Biochemist: Which surface does this 92-residue minibinder cover? The target is a HicB-like antitoxin domain-containing protein from Oscillospiraceae.

Target sequence: MKLVYPVIFTEDPAGGYMAYVPDLEINTQGEDLAEAIAMARDAMGLVGIDMEDDGKPFPAPSQHVDCPTGGIVSLVDVDLVAYRSS

Starting design: MSKEEKLKKFLKIIKQQLRTIKRPAADPENLSKRALEALIRFTKNTLKFNEKQLKLFEEYKDYEEVKEIKKDLEEIKKKLKKLEEKREKEKQ

Computed backbone of the complex, before any changes:
Amino acid sequence: MKLVYPVIFTEDPAGGYMAYVPDLEINTQGEDLAEAIAMARDAMGLVGIDMEDDGKPFPAPSQHVDCPTGGIVSLVDVDLVAYRSS
Amino acid sequence: MSKEEKLKKFLKIIKQQLRTIKRPAADPENLSKRALEALIRFTKNTLKFNEKQLKLFEEYKDYEEVKEIKKDLEEIKKKLKKLEEKREKEKQ
Repeated sequence: MKLVYPVIFTEDPAGGYMAYVPDLEINTQGEDLAEAIAMARDAMGLVGIDMEDDGKPFPAPSQHVDCPTGGIVSLVDVDLVAYRSS
Repeated sequence: MSKEEKLKKFLKIIKQQLRTIKRPAADPENLSKRALEALIRFTKNTLKFNEKQLKLFEEYKDYEEVKEIKKDLEEIKKKLKKLEEKREKEKQ
């Protein structure tokens, strides 16, 4: 199963980036943007396999998200197979 | 935004992070190697971020919701130890 969701990235005043996935209500952070993206993808993978195991439907990706001034919105993909046993 | 409103936003953020860590599929015995590594990184990142944030809100340390969050953070420290032990076993 492959998922794609918009993720909102904002600079944290204390340094680094916050990453928010509104459709899954995931919050994480990284020391730089690349780490924040990787952390968001990992969290989407963890949440996604849990939802799949629970038989919960995946929400449709939001087409429009409210982005704070200075924020970045990007689509992030995840392959849930990567987070299951090898 | 007032400092109390910033605290409410912070508490909402950490509750979402705790929800991710406490999901039933996060049992160390059932995690793939990739999922175990991801959960360890997410949990460490959550602890580091929130310990820093709690220092910024020290004047609110006696609020019930803040005390509850501190208790939850201690719980996930224990979970992190178990996750790291699982990772060490799987290296052998």

Structural biologist: It covers the target's strands around Met18 and Glu25 to Gln29, a helix running through Met39, Asp42, Leu46 and Asp50, and the end of the chain near Tyr83. The binder uses its first two helices and their connecting loop. All structures and binding outcomes here are computed, with nothing measured.

Biochemist: Does the Q16R+Q17V+P24A+L39E variant show enhanced predicted affinity over the starting design, our working design for now?

Structural biologist: No, greatly diminished, and it has no reliable pose. Originally, binder Gln16 and Gln17 hydrogen-bond to target Asn27 and Gln29, and binder Leu39 rests against target Leu46. Valine cannot make those side-chain bonds, and glutamate brings charge to a hydrophobic contact, so either could contribute.

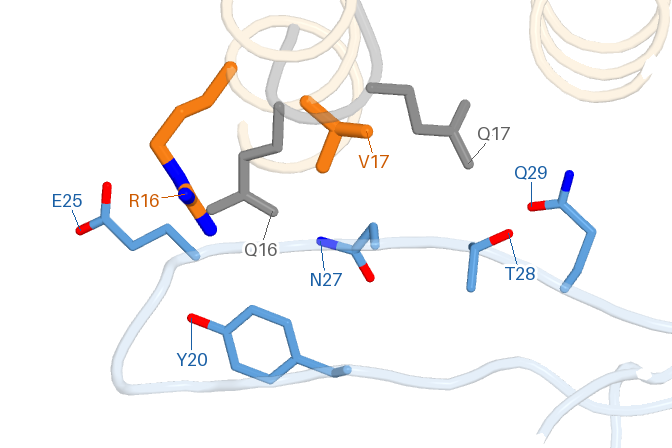
Q17V and Q16R on the earlier pose near target Glu25, Asn27 and Gln29, with old side chains gray, new ones orange and target residues blue. Each close-up shows one of several predicted models, with close polar atoms joined by dashes; the text counts only contacts that most of the models share.

Biochemist: How does R19Y+R23A+A35S+L39F compare with the working design in predicted affinity?

Structural biologist: It falls far short, with no dependable placement. Binder Arg19 and Arg23, in the first helix, form salt bridges with target Glu25 and Asp50. Removing both charges plausibly hurts on this acidic surface, though the other substitutions may matter too.

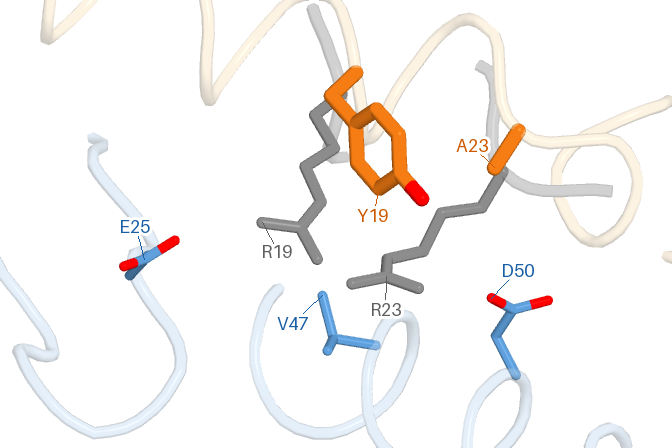
R23A and R19Y on the earlier pose, near target Glu25, Val47 and Asp50.

Biochemist: Is Q16Y+P24N+A38N+N45Y predicted to be a stronger binder or a weaker one?

Structural biologist: A much weaker one, and it docks differently. Binder position 16 moves from target Glu25 and Asn27 to Gln29, Glu35 and Met39, while position 45 leaves target Gln29 and Met39 for Tyr20 and Asn27. The new contacts apparently cannot make up for the original arrangement.

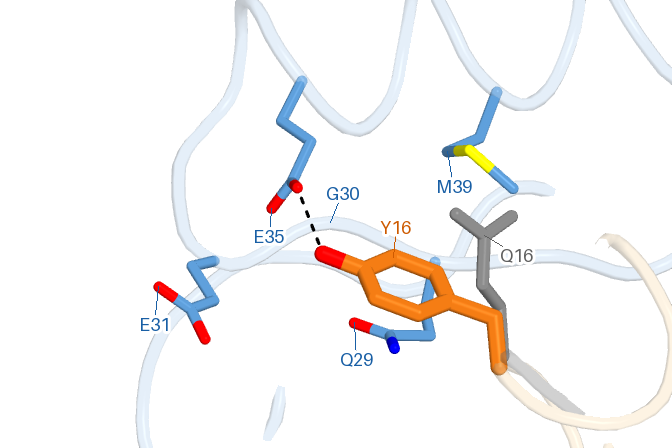
Q16Y with the old binder laid onto the new pose, near target Gln29, Glu35 and Met39.

Biochemist: Does Q16P+S32V improve predicted affinity?

Structural biologist: No, it drops sharply, and the pose is uncertain. Proline at 16 could disrupt the binder's first helix. In the binder's loop, valine lacks the hydroxyl with which Ser32 bonds to the backbone of target Tyr83.

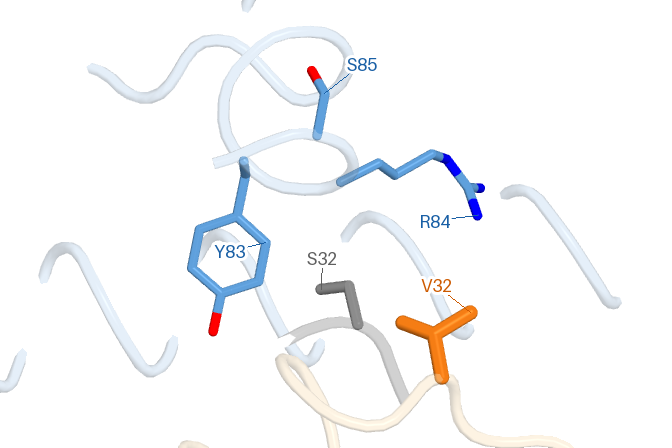
S32V beside target Tyr83, Arg84 and Ser85.

Biochemist: How does Q16Y+Q17T+R23L+A38H compare?

Structural biologist: Its predicted affinity is far below the working design's, and no clear pose emerges. Binder Ala38, in the second helix, sits against target Asp42 and Leu46, where histidine may be too bulky. The salt bridge from binder Arg23 is also ruled out.

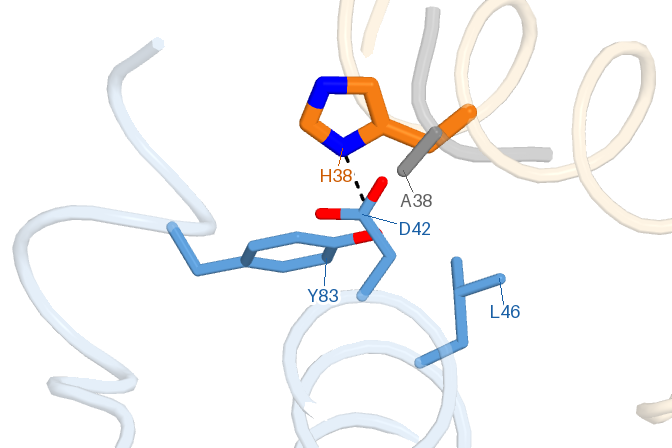
A38H beside target Asp42, Leu46 and Tyr83.

Biochemist: Stronger or weaker for Q16M+A38M+K48Y+F49R?

Structural biologist: Much weaker, by prediction, without a trustworthy pose. In the second helix, binder Lys48 pairs with target Glu31, and binder Phe49 lies against target Met18 and Gln29. This variant gives up that charge and that ring, while also enlarging position 38.

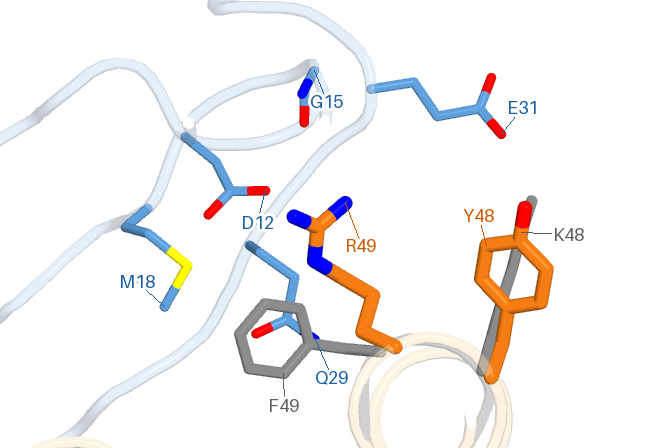
F49R and K48Y on the earlier pose, near target Met18, Gln29 and Glu31.

Biochemist: Is affinity expected to rise with R23Y+A35V+A38L+F49S?

Structural biologist: No, it falls steeply, and the binder cannot be placed with confidence. Tyrosine cannot replace the charge that binder Arg23 offers target Asp50. Valine and leucine may crowd target Leu46, while serine is too small to cover target Met18.

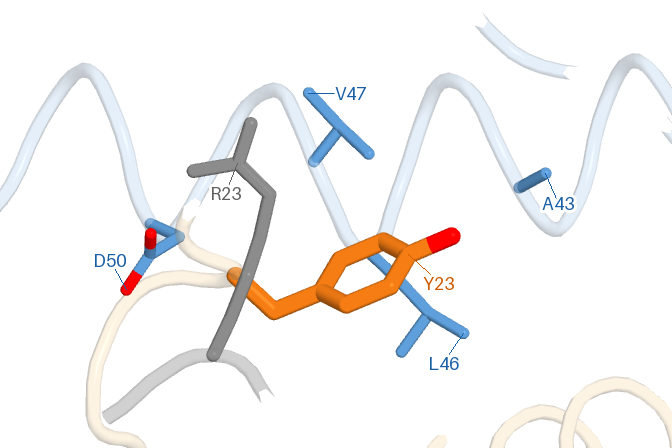
R23Y on the earlier pose, near target Leu46, Val47 and Asp50.

Biochemist: Where does R23K+A25Y+T46N+F49Q stand against the working design?

Structural biologist: Far behind in predicted affinity, with its pose unresolved. Lysine keeps the charge at binder position 23, but binder Ala25, nestled against target Asp50, becomes bulky, and the ring at 49 goes. I cannot tell from this whether lysine alone would serve.

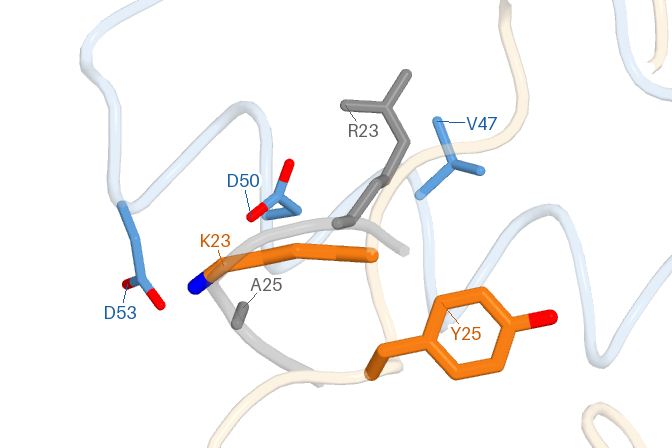
R23K and A25Y on the earlier pose, near target Val47, Asp50 and Asp53.

Biochemist: Which describes L39F+F49Y+K52P+Q53N, a stronger predicted binder or a weaker one?

Structural biologist: A weaker one. Binder Phe39 still meets target Leu46, but binder Tyr49 keeps only target Gln29, losing Met18. Binder Asn45 also loses hydrogen bonds to target Gln29. Positions 52 and 53 make no lasting contact, though proline could distort the second helix nearby.

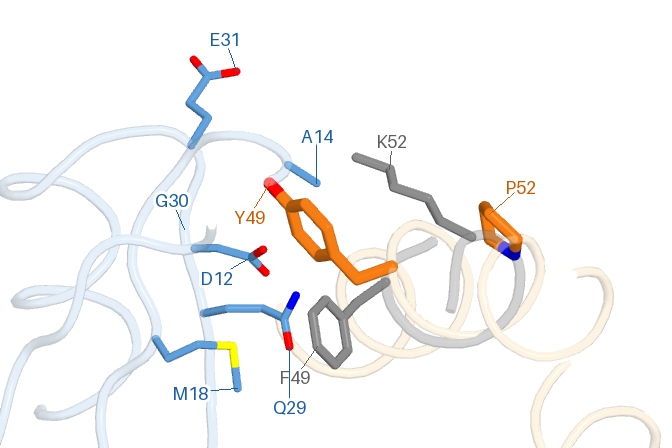
F49Y and K52P near target Asp12, Met18 and Gln29.

Biochemist: Does Q16K+A38N+R41V+N45R show enhanced predicted affinity?

Structural biologist: No, greatly diminished, with no settled pose. Binder Arg41 lies along target Met39 and pairs with target Asp42. Valine has neither its reach nor its charge, but the other substitutions alter interface positions too, so the cause is unclear.

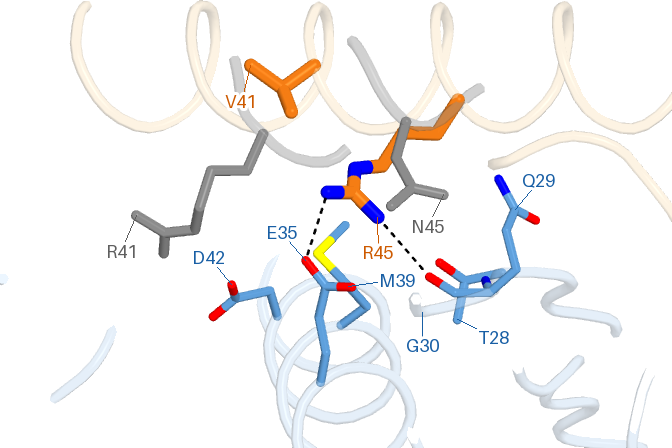
N45R and R41V near target Gln29, Met39 and Asp42.

Biochemist: I would like to know how Q17M+K22E+N45R+E59D compares.

Structural biologist: It matches the working design closely in predicted affinity and is not kept. Binder Arg45 retains bonding to target Gln29 and adds salt bridges to target Glu31 and Glu35. Binder Met17 lies against target Asn27 and Thr28 without the old hydrogen bond, and binder Ala25 loses target Asp50. Gains and losses may cancel, while positions 22 and 59 stay off the interface.

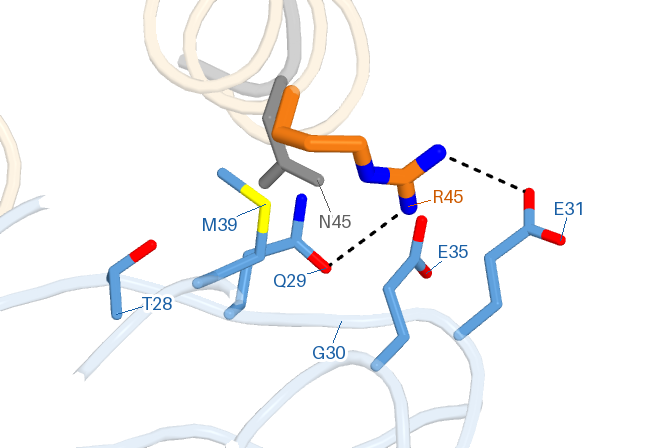
N45R near target Gln29, Glu31, Glu35 and Met39.

Biochemist: Is Q16H+A25R+R34L+K52Y stronger or weaker?

Structural biologist: It is predicted to be much weaker, and its placement is unreliable. Binder Arg34, early in the second helix, bonds to target Asp42 and Tyr83, which leucine cannot do. Arginine at 25 would suit target Asp50 in charge, but it may not fit where alanine sits.

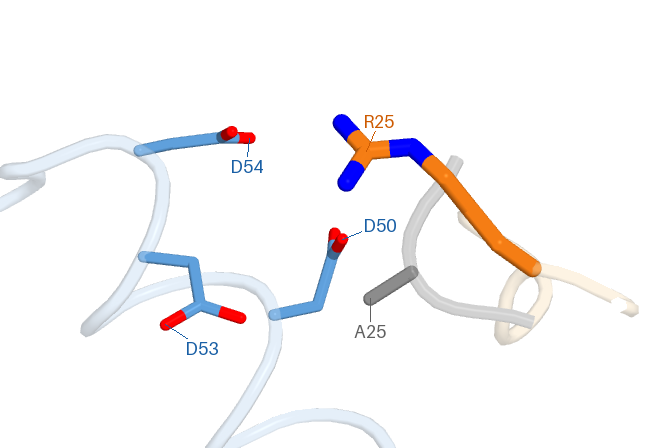
A25R on the earlier pose, near target Asp50, Asp53 and Asp54.

Biochemist: Does K6M+P24L show enhanced predicted affinity?

Structural biologist: Yes, enhanced, and it becomes the working design. In the first helix, binder Pro24 only grazed target Asp50, whereas leucine settles against target Leu46 and Ile49. The pose shifts: binder Lys12 pairs with target Glu25 and binder Arg19 with target Asp54, while binder Gln16 and Gln17 lose their original hydrogen bonds. Position 6 has no lasting contact either way, so I suspect the new hydrophobic contact, though it is not isolated.

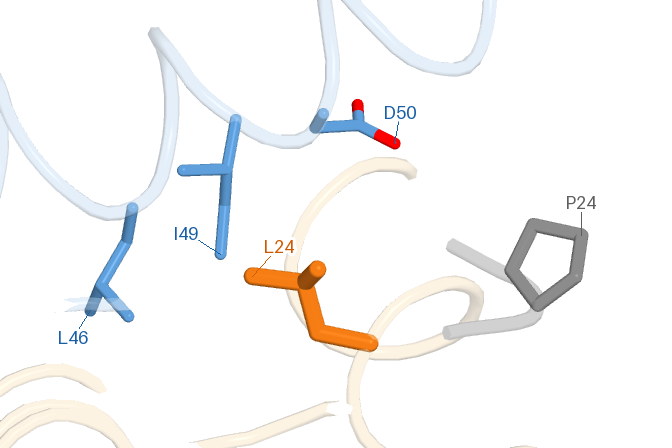
P24L with the old binder laid onto the new pose, near target Leu46, Ile49 and Asp50.

Biochemist: How does K12R+N30K+N45Q+E90Q compare with this new working design?

Structural biologist: It outperforms it in predicted affinity, so these substitutions are carried forward too. Binder Arg12 keeps the salt bridge to target Glu25, and binder Lys30 keeps a backbone bond to target Ser85. Binder Gln45 makes fewer hydrogen bonds than asparagine but stays against target Gln29 and Met39, and position 90 is off the interface. Binder Glu29 gains a backbone bond to target Ser85, and binder Phe42 reaches target Thr28. Better seating is possible, but the contacts single out no substitution.

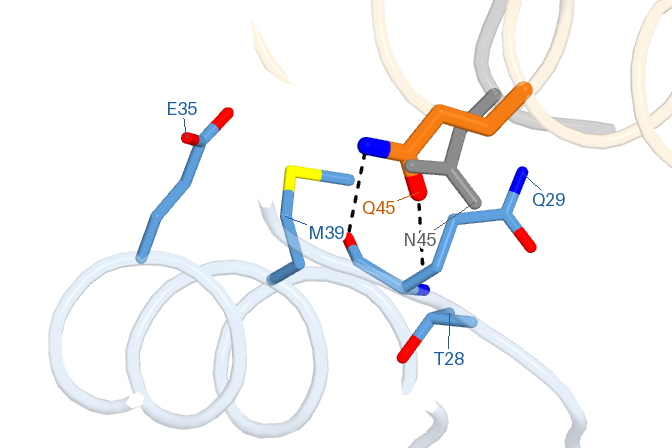
N45Q near target Thr28, Gln29, Glu35 and Met39.

Biochemist: Is E29Q+K52L a stronger predicted binder or a weaker one?

Structural biologist: Neither; it is about equivalent, and the working design stays. Binder loop position 29 keeps its bond to target Ser85, which runs through the backbone. Binder Leu52 gives up lysine's salt bridge to target Asp12, suggesting that this peripheral pair adds little.

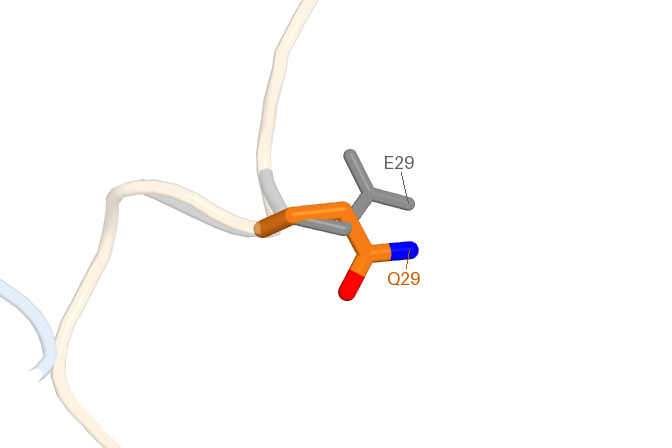
E29Q, with no target residue close enough to be drawn.

Biochemist: Does Q17E+R23F+L24V+F42P raise predicted affinity?

Structural biologist: No, it lowers it greatly, leaving no credible pose. Binder Arg23 now pairs with target Asp50 and Asp54, which phenylalanine cannot do. Valine shortens the reach of position 24 toward target Leu46 and Ile49. Proline removes the binder's Phe42 ring from target Thr28, Ala43 and Leu46, and may kink the second helix.

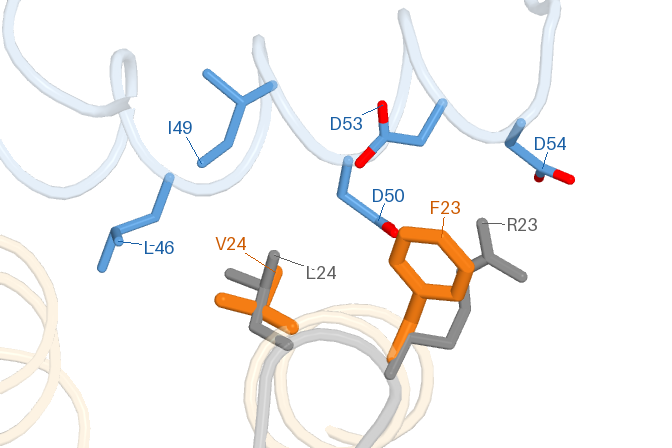
R23F and L24V on the earlier pose, near target Leu46, Ile49, Asp50 and Asp54.

Biochemist: How does T20Y+A38N measure up?

Structural biologist: It falls far short in predicted affinity. In the first helix, binder Tyr20 still touches target Val47 and Asp50 but loses threonine's hydrogen bond to the latter. Binder Asn38 bonds to target Asp42 but leaves Leu46. Elsewhere, contacts with target Asp54, Tyr83 and Arg84 are lost, so the larger side chains may be wedging the surfaces apart.

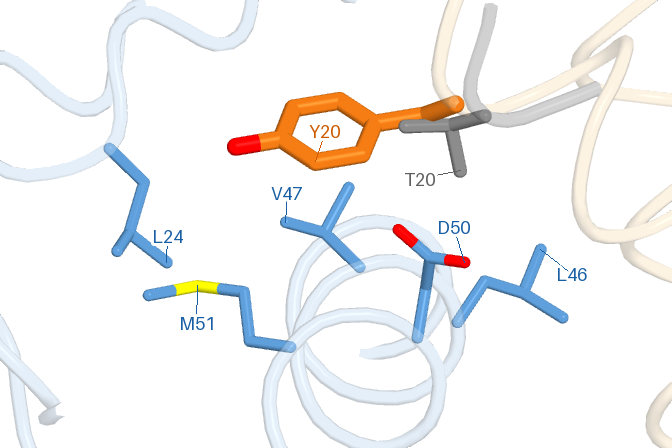
T20Y near target Leu46, Val47 and Asp50.

Biochemist: Stronger or weaker for R19L+F42Y?

Structural biologist: Much weaker, by prediction, and the pose shifts. Binder Leu19 loses arginine's salt bridge to target Asp54. Binder Tyr42 bonds to the backbone of target Asn27 but leaves Ala43 and Leu46, and binder Arg12 loses target Glu25. The added hydroxyl may pull the ring from its hydrophobic seat, though the lost charge could matter as much.

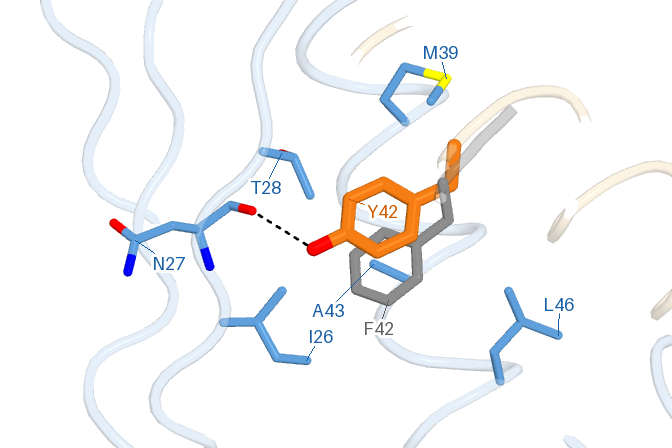
F42Y near target Asn27, Thr28, Met39, Ala43 and Leu46.

Biochemist: Does R41F+Q45H show enhanced predicted affinity?

Structural biologist: No, comparable, so it is not adopted. Binder Phe41 loses the salt bridge to target Asp42 but touches target Gln29 and Met39. Binder His45 moves its hydrogen bonding from target Gln29 to Asn27. This part of the second helix seems to accept alternative contacts.

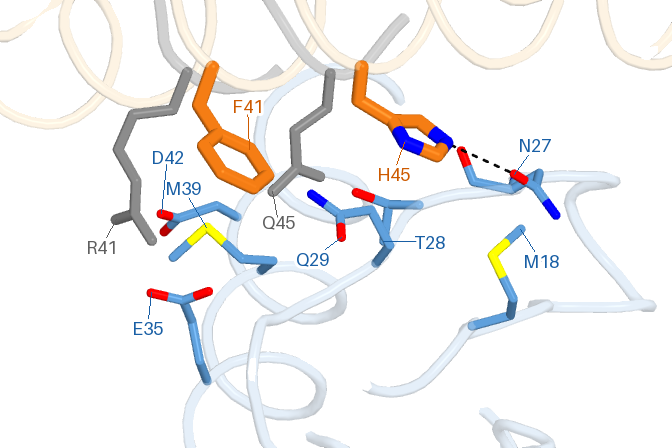
Q45H and R41F near target Asn27, Gln29, Met39 and Asp42.

Biochemist: Which design is best overall?

Structural biologist: The one carrying K6M+K12R+P24L+N30K+N45Q+E90Q. Its predicted binding is far better than the starting design's, and its modelled interface is confident.

Final design: MSKEEMLKKFLRIIKQQLRTIKRLAADPEKLSKRALEALIRFTKQTLKFNEKQLKLFEEYKDYEEVKEIKKDLEEIKKKLKKLEEKREKQKQ

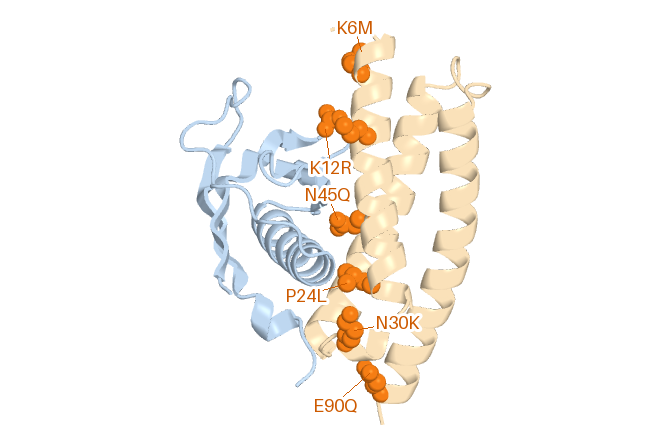
The whole final complex, with the target pale blue, the binder pale orange and side chains that differ from the start as orange spheres.

Biochemist: What does this target want from a binder?

Structural biologist: The predictions favor a hydrophobic center on target Leu46, surrounded by binder Leu24, Ala38, Leu39 and Phe42, with binder Phe49 covering target Met18. They favor positive side chains along the first helix: binder Arg12 facing target Glu25, and binder Arg19 and Arg23 facing target Asp54 and Asp50. Small polar side chains suit binder Thr20, against target Asp50, and binder Ser32, whose loop bonds to the target backbone from Ala82 to Ser85. Binder positions 17, 29, 41, 45 and 52 each accept some alternative.

Since substitutions always come in groups, the cautions are inferences. Every variant that changes binder Gln16 or Phe49 fares worse. Above all, the predictions argue against bulk at binder positions 20 and 38, removing the arginines at 19 and 23, a hydroxyl on the ring at 42, and new prolines within the binding helices.